How can a small protein grip a surface that sets nonpolar side chains, which favor burial, beside glutamates, which favor water or a positive partner? This is the problem that a DUF4440 domain-containing protein from Alphaproteobacteria poses to a 68-residue minibinder. All structures here are computed, so every effect on binding is a prediction and not a measurement.

Target sequence: MDDDRVWNFETGLWKASEERYHERVDPECIMALSHAPYLFQGEAAVEAVTGTPEWDEVSFSNRSISRPQEGLIVVGYEVDAHKGDTRFRAACTSVYRRIEHEEWTVVQHAQIARDMADAG

Starting binder: GMGPFPSNSPDPAVDFTLAAYRRYLAAVRAHGRDSLQAQRALRAYEQILAQLSPEEQRTVRREARRMQ

Predicted starting complex, target first:
């Protein structure tokens, strides 16, 4: 998966519908998210991201990609997300694995949330 | 979407877990108790519930009974 596809995949995770999460989130995925109870695994991770808002606008900065071995991609970035008057900022990581030719799933996602401010 | 779950409750973990239970009940109504959708939602709810403190679990179970 080339760099542009990686960032399109990550943007998709922030703006996805429920059906897309069942496809994109690996059964072995572990997520650390910005709401209690914070740690979610497998189907609980799908529920957690499904139950949160679909963001209207999302931008990534300070982006990096690591490909430590074949079939494994690690990304780091800062997110700035907006929905109406709500703004969310965080430092994030995600890890993808290839399950089959050109099929990738997220197996890890983590956030360090920054202080929230109303969208200006 | 990936960001924080909105909560208007003093206990956001309880609020989030009850939201997962409501999604399970909706799946049962839409697809039946034995459906893949309902079974997935039930497992997700049980997994989240197990992470809560004993006091939080008691609160969730009490409130979930009222929804049935």
């Amino acid at each position: 998966m080339d760099d542009d596809r990686v960032w399109n995949f990550e943007t998709g995770l922030w703006k996805a519908s429920e059906e897309r999460y069942h496809e994109r989130v690996d059964p072995e995925c572990i997520m650390a998210l910005s709401h209690a109870p914070y740690l979610f695994q497998g189907e609980a991770a799908v529920e957690a991201v499904t139950g949160t808002p679909e963001w209207d606008e999302v931008s990534f900065s300070n982006r990096s990609i690591s490909r430590p071995q074949e079939g494994l991609i690690v990304v780091g970035y800062e997110v700035d997300a907006h929905k109406g008057d709500t703004r969310f900022r965080a430092a994030c990581t995600s890890v993808y694995r290839r399950i089959e030719h050109e099929e990738w799933t997220v197996v890890q996602h983590a956030q360090i949330a920054r202080d929230m401010a109303d969208a200006g | 979407g990936m960001g924080p779950f909105p909560s208007n409750s003093p206990d956001p973990a309880v609020d989030f877990t009850l939201a997962a239970y409501r999604r399970y009940l909706a799946a049962v109504r839409a697809h039946g108790r034995d459906s893949l959708q309902a079974q997935r939602a039930l497992r997700a709810y049980e997994q989240i519930l197990a992470q809560l403190s004993p006091e939080e679990q008691r609160t969730v179970r009490r409130e979930a009974r009222r929804m049935q």

Each design mutates the best design so far and is compared with it. Mutations always refer to the binder.

## Design 1: R23M

What happens when R23M replaces an arginine in helix 1? The predicted effect is negative. Binder R23 forms salt bridges with target E18 and E47 and rests against target T50, whereas the methionine version has no reliable placement. Methionine is long but uncharged, so the lost charge pairing is the likely cause.

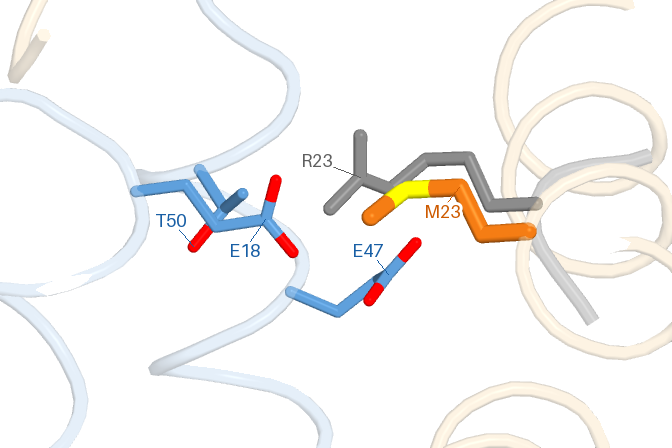
R23M near target E18, E47 and T50, with the old side chain gray, the new one orange and target residues blue. The close-ups each come from a single predicted structure, whose polar contacts are dashed; a bond that most other predictions lack is treated as absent in the text.

## Design 2: M2E

How does M2E, in the N-terminal loop, affect binding? It is predicted to be severely damaging. Binder M2 nestles among target L13, W14, V49 and H109, and with glutamate the model finds no convincing fit. Burying a negative charge in this largely nonpolar pocket probably costs too much.

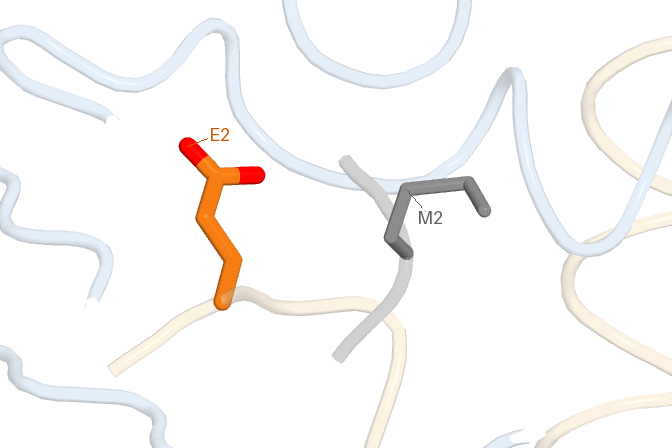
M2E, with the old binder overlaid on the new pose and no target residue close enough to draw.

## Design 3: G1S/R43P/I48L/L52F

What follows from G1S/R43P/I48L/L52F, spanning the N-terminus, helix 2 and the next loop? The set is predicted to impair binding. Originally, binder G1 makes backbone hydrogen bonds to the target, R43 pairs with target E43, and I48 and L52 touch target P37. The new arrangement is uncertain. Proline removes a charge and may distort the helix, but no mutation can be singled out.

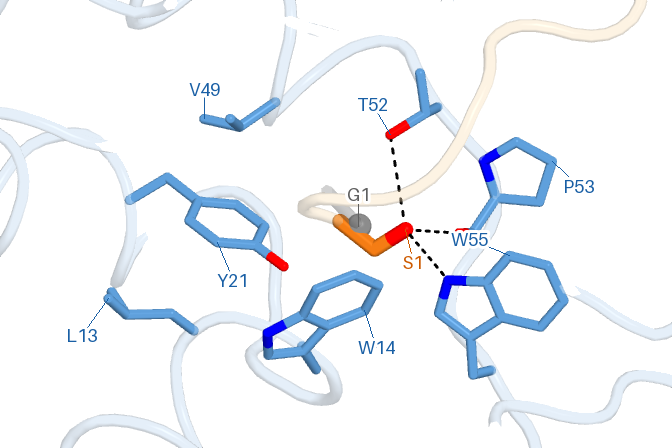
G1S near target L13, W14, Y21, V49 and T52.

## Design 4: G1Y

What does G1Y do at the tip of the chain? It is predicted to be neutral and is not kept. Where glycine offered only backbone hydrogen bonds, tyrosine fills the pocket of target L13, W14, Y21, M31, V49 and H109. Binder M2, however, loses target L13, W14 and H109, so one occupant seems simply to replace another.

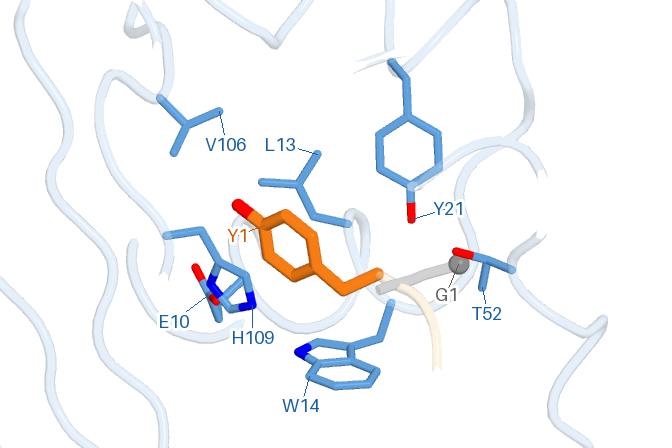
G1Y among target E10, L13, W14, Y21 and H109.

## Design 5: Q51S

Does shortening a helix 2 side chain with Q51S matter? The mutation is predicted to be tolerated, without a gain, so glutamine stays. Binder Q51 touches target P37 and hydrogen-bonds to the backbone of target L39. Serine only grazes P37, and binder I48 loses target F40, which suggests that these contacts contribute little here.

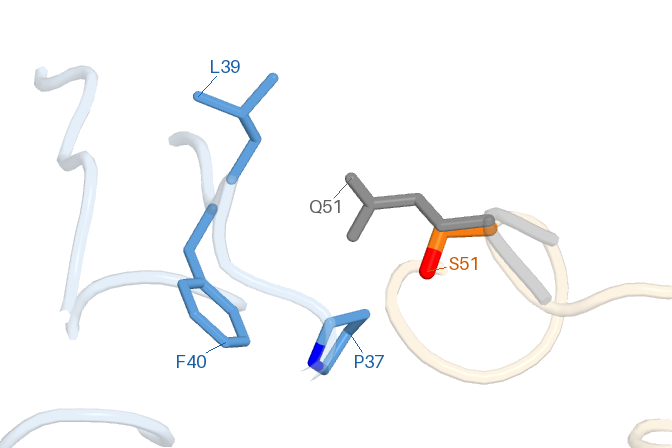
Q51S beside target P37, L39 and F40.

## Design 6: I48R

How does helix 2 respond to I48R? The predicted effect is strongly negative. Binder I48 lies against target P37, F40, A44 and E47, while the arginine variant cannot be placed with confidence. Despite the nearby glutamate, this patch is mostly nonpolar and probably suits a compact hydrocarbon better than a long, charged chain.

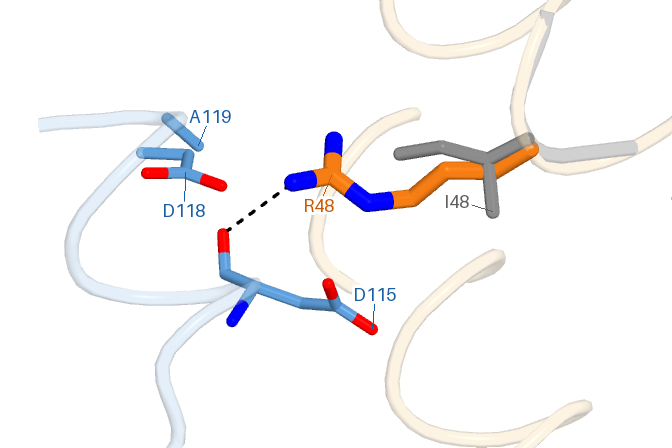
I48R, with the old binder overlaid on the new pose, near target D115, D118 and A119.

## Design 7: A20M

What comes of enlarging a helix 1 side chain with A20M? The predicted effect is neutral, and alanine stays. Both residues touch target E47, so the extra length finds no new partner. Changes elsewhere may cancel: binder M2 gains target M31, for example, while binder G1 and M2 lose hydrogen bonds to target T52.

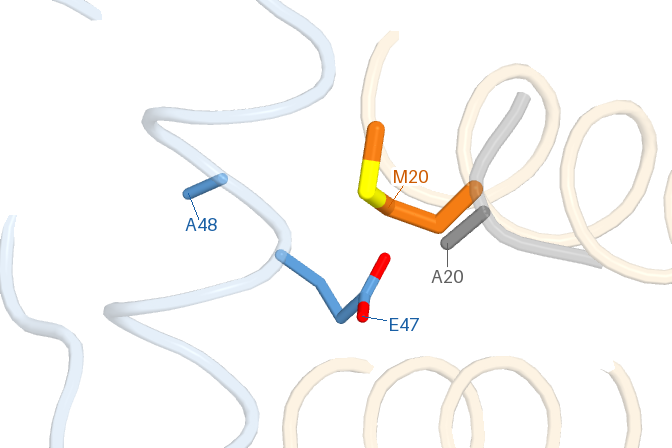
A20M beside target E47 and A48.

## Design 8: P4Y/A19R/Q47T/Q51W

How does P4Y/A19R/Q47T/Q51W fare across the N-terminal loop and helices 1 and 2? It is predicted to be deleterious. Beforehand, binder P4, Q47 and Q51 meet target F88, A44 and P37, respectively, and binder A19 scarcely reaches target E47. No dependable complex emerges afterward, so the contacts cannot show which mutation is responsible.

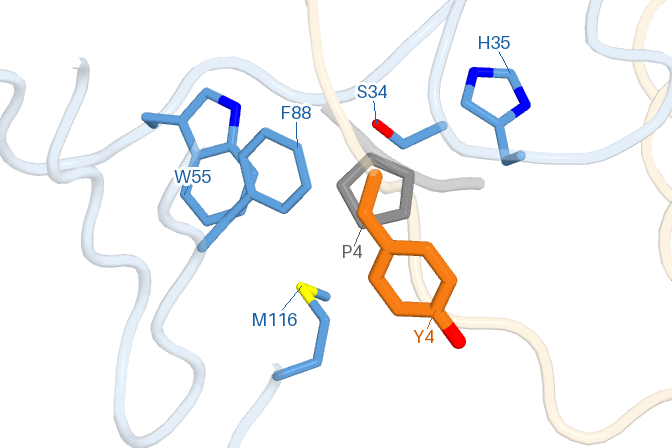
P4Y near target S34, H35, W55 and F88.

## Design 9: G1Y/A20G/R23P/Q51R

What if G1Y/A20G/R23P/Q51R alters the tip along with helices 1 and 2? The combination is predicted to impair binding, and its position on the target is unresolved. It removes the arginine that pairs with target E18 and E47 and the glutamine that bonds to target L39. Glycine and proline may also destabilize helix 1, though these effects cannot be separated.

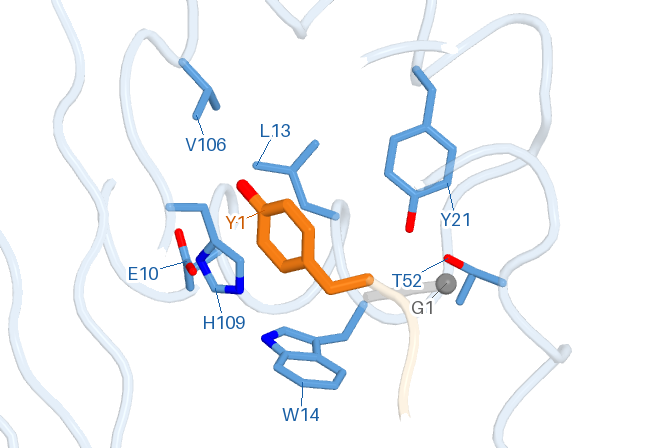
G1Y near target L13, W14, Y21 and T52.

## Design 10: D34E

Does D34E, in a connecting loop, change anything? It is predicted to be neutral and is not carried forward. Neither residue makes a lasting contact with the target, and the charge is unchanged, which plausibly explains the result.

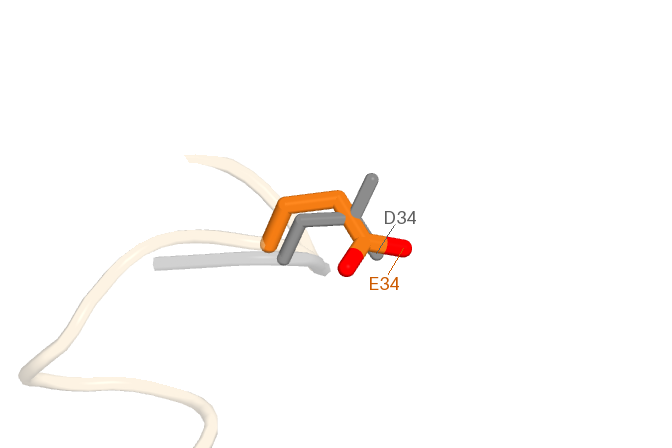
D34E, with no target residue close enough to draw.

## Design 11: G3I

What results when G3I adds a side chain to the N-terminal loop? The predicted effect is negative. Binder G3 brushes past target W14, H35, T52, W55, F88 and Q111, and isoleucine leaves the binding mode unclear. A branched side chain may crowd this passage or restrict a backbone shape that glycine allows.

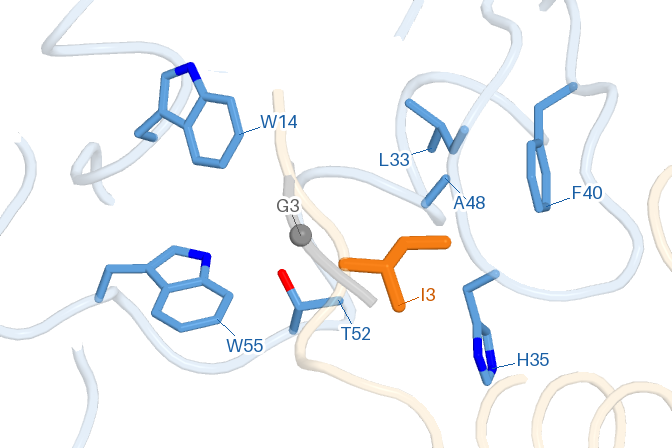
G3I among target W14, H35, T52 and W55.

## Design 12: P4F

What results when P4F puts an aromatic ring in the same loop? The predicted effect is positive, making this the best design so far. Proline touched target F88, whereas phenylalanine lies along target L33, S34, H35 and T52. Binder F5 moves from target H35 to P53 and W55, and binder M2 gains target Y21. The larger ring and freer backbone may let the loop bury more surface.

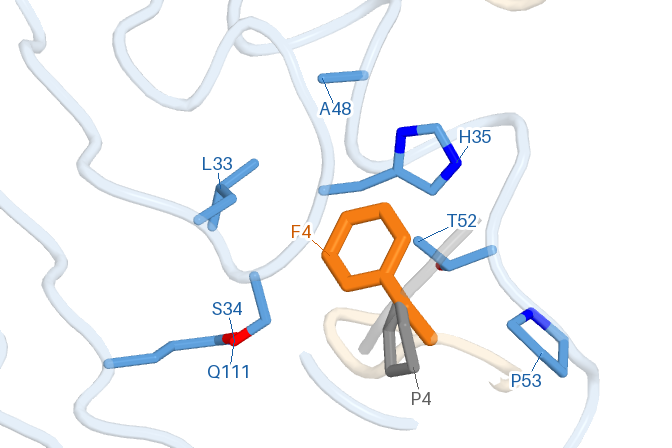
P4F against target L33, S34, H35 and T52.

## Design 13: G1Y

With binder F4 in place, how does G1Y behave? It is predicted to be deleterious and is dropped. Glycine bonded through its backbone to target T52, P53 and W55. Tyrosine again enters the pocket, and binder M2 loses target L13, W14 and Y21. The two side chains appear to compete, although the contacts do not clearly explain why the exchange now carries a cost.

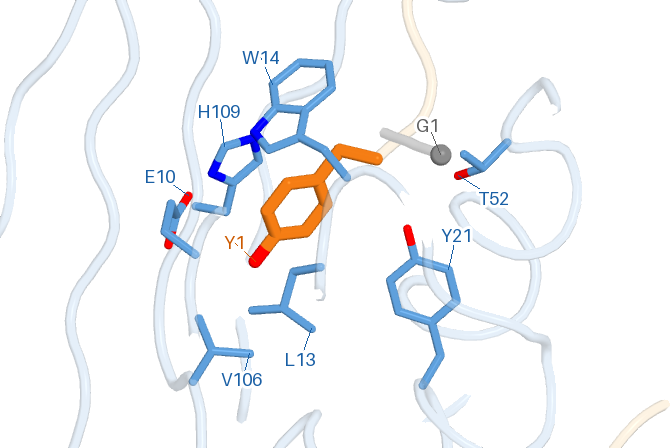
G1Y among target L13, W14, Y21 and H109.

## Design 14: G3E/F4N/F5W/A20N

What is the effect of G3E/F4N/F5W/A20N in the loop and helix 1? It is predicted to impair binding sharply. The model no longer settles on a complex, where previously binder F4 covered target L33 through H35, F5 met target P53, W55 and T86, and A20 touched target E47. Losing the F4 ring and charging position 3 are plausible causes, but neither is isolated.

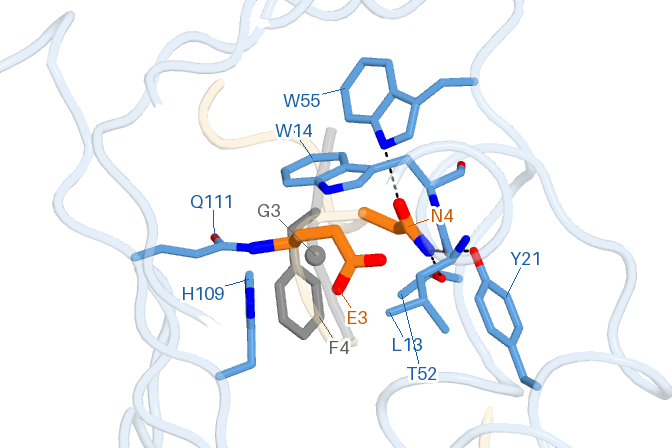
F4N and G3E, with the old binder overlaid on the new pose, near target L13, W14, Y21 and W55.

## Design 15: G1Y/M2R/A19R/A41K

Where does G1Y/M2R/A19R/A41K lead, changing the tip and helices 1 and 2? It is predicted to be advantageous and becomes the best design so far. The binder shifts, and Y1 fills the pocket while hydrogen-bonding to target E10 and S94. Unlike the methionine it replaces, binder R2 lies against target Y21 and E54 and bonds to the backbone of target A16 and T52. Binder F4 moves to target W55 and T86.

On the helices, two alanines with little or no contact give way to R19, which bonds to the backbone of target G51, and K41, which forms salt bridges with target E18 and E47. Relieved competition for the pocket and better charge pairing may both help, but the credit belongs to the set.

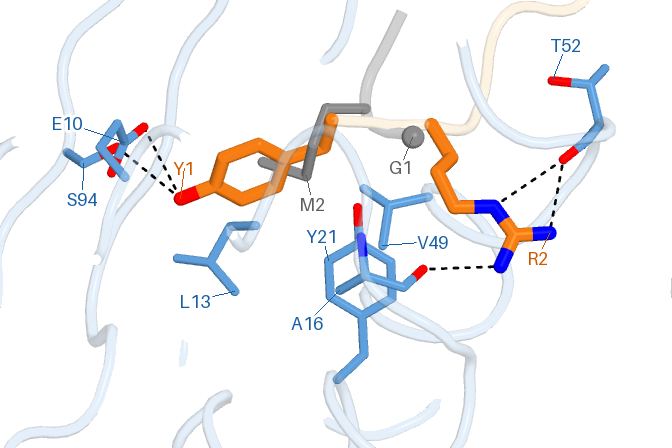
M2R and G1Y near target E10, L13, A16, Y21, T52 and S94.

## Design 16: R23L

With binder R19 and K41 present, what does R23L do in helix 1? It is predicted to be highly damaging. Arginine pairs with target E18 and E47 and bonds to the backbone of target T50, while leucine hardly reaches E47. Binder R43 also loses its salt bridge to target E43. As with R23M, a nonpolar chain seems unable to replace the charge.

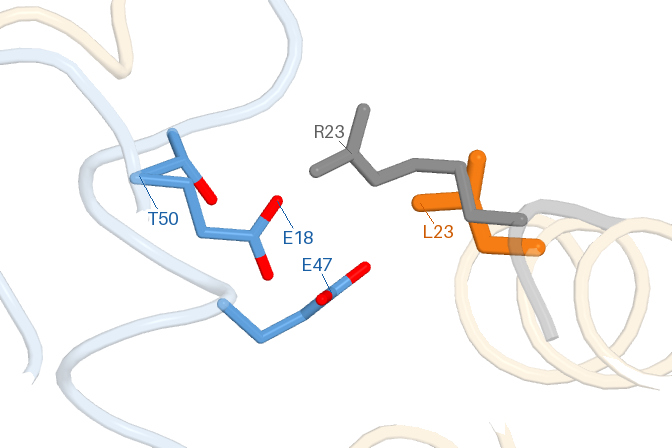
R23L near target E18, E47 and T50.

## Design 17: Q51S

How does Q51S fare in helix 2 of the shifted binder? It is predicted to be beneficial and is kept. Glutamine now only skims target L39, and serine only skims target P37. Binder R23 gains a hydrogen bond to target T50, but the contacts at position 51 do not explain the improvement.

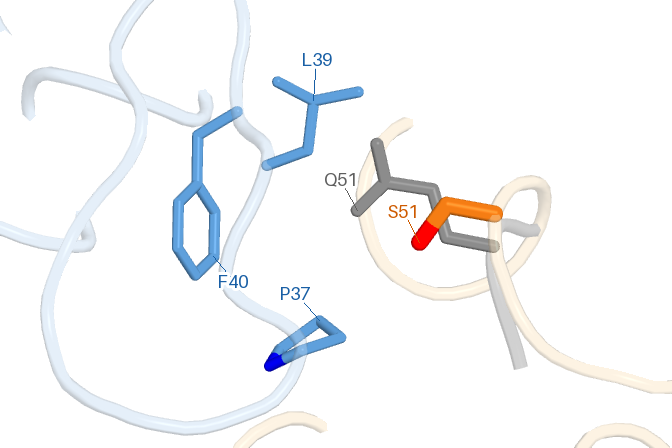
Q51S near target P37, L39 and F40.

## What this target wants

The best design overall is design 17, which carries G1Y/M2R/P4F/A19R/A41K/Q51S. It is predicted to bind far better than the start, with a confidently modeled interface.

Final binder: YRGFFPSNSPDPAVDFTLRAYRRYLAAVRAHGRDSLQAQRKLRAYEQILASLSPEEQRTVRREARRMQ

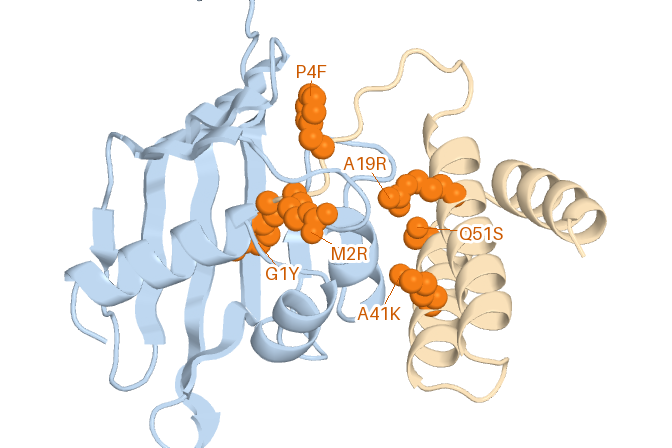
The final complex, with the target pale blue, the binder pale orange and side chains that differ from the start as orange spheres.

In the binder's N-terminal loop, the predictions favor a single large, mostly nonpolar occupant for the pocket around target L13, W14 and V49. Binder M2 can serve, while Y1 is favored only in the combination that includes R2. They also favor glycine at position 3 and phenylalanine at position 4, which ends up against target W55, T86 and F88.

On the helices, the favored design sets nonpolar F16 and I48 against target P37 and F40, and positive side chains against the glutamates. Binder R23, facing target E18 and E47, has the clearest support, and R19, R40, K41 and R43 add further salt bridges. Serine at position 51 helps only in the later background.

The predictions argue against glutamate at binder position 2, a branched side chain at 3, nonpolar replacements at 23 and arginine at 48. Helical prolines also look unfavorable, though they appear only alongside other mutations.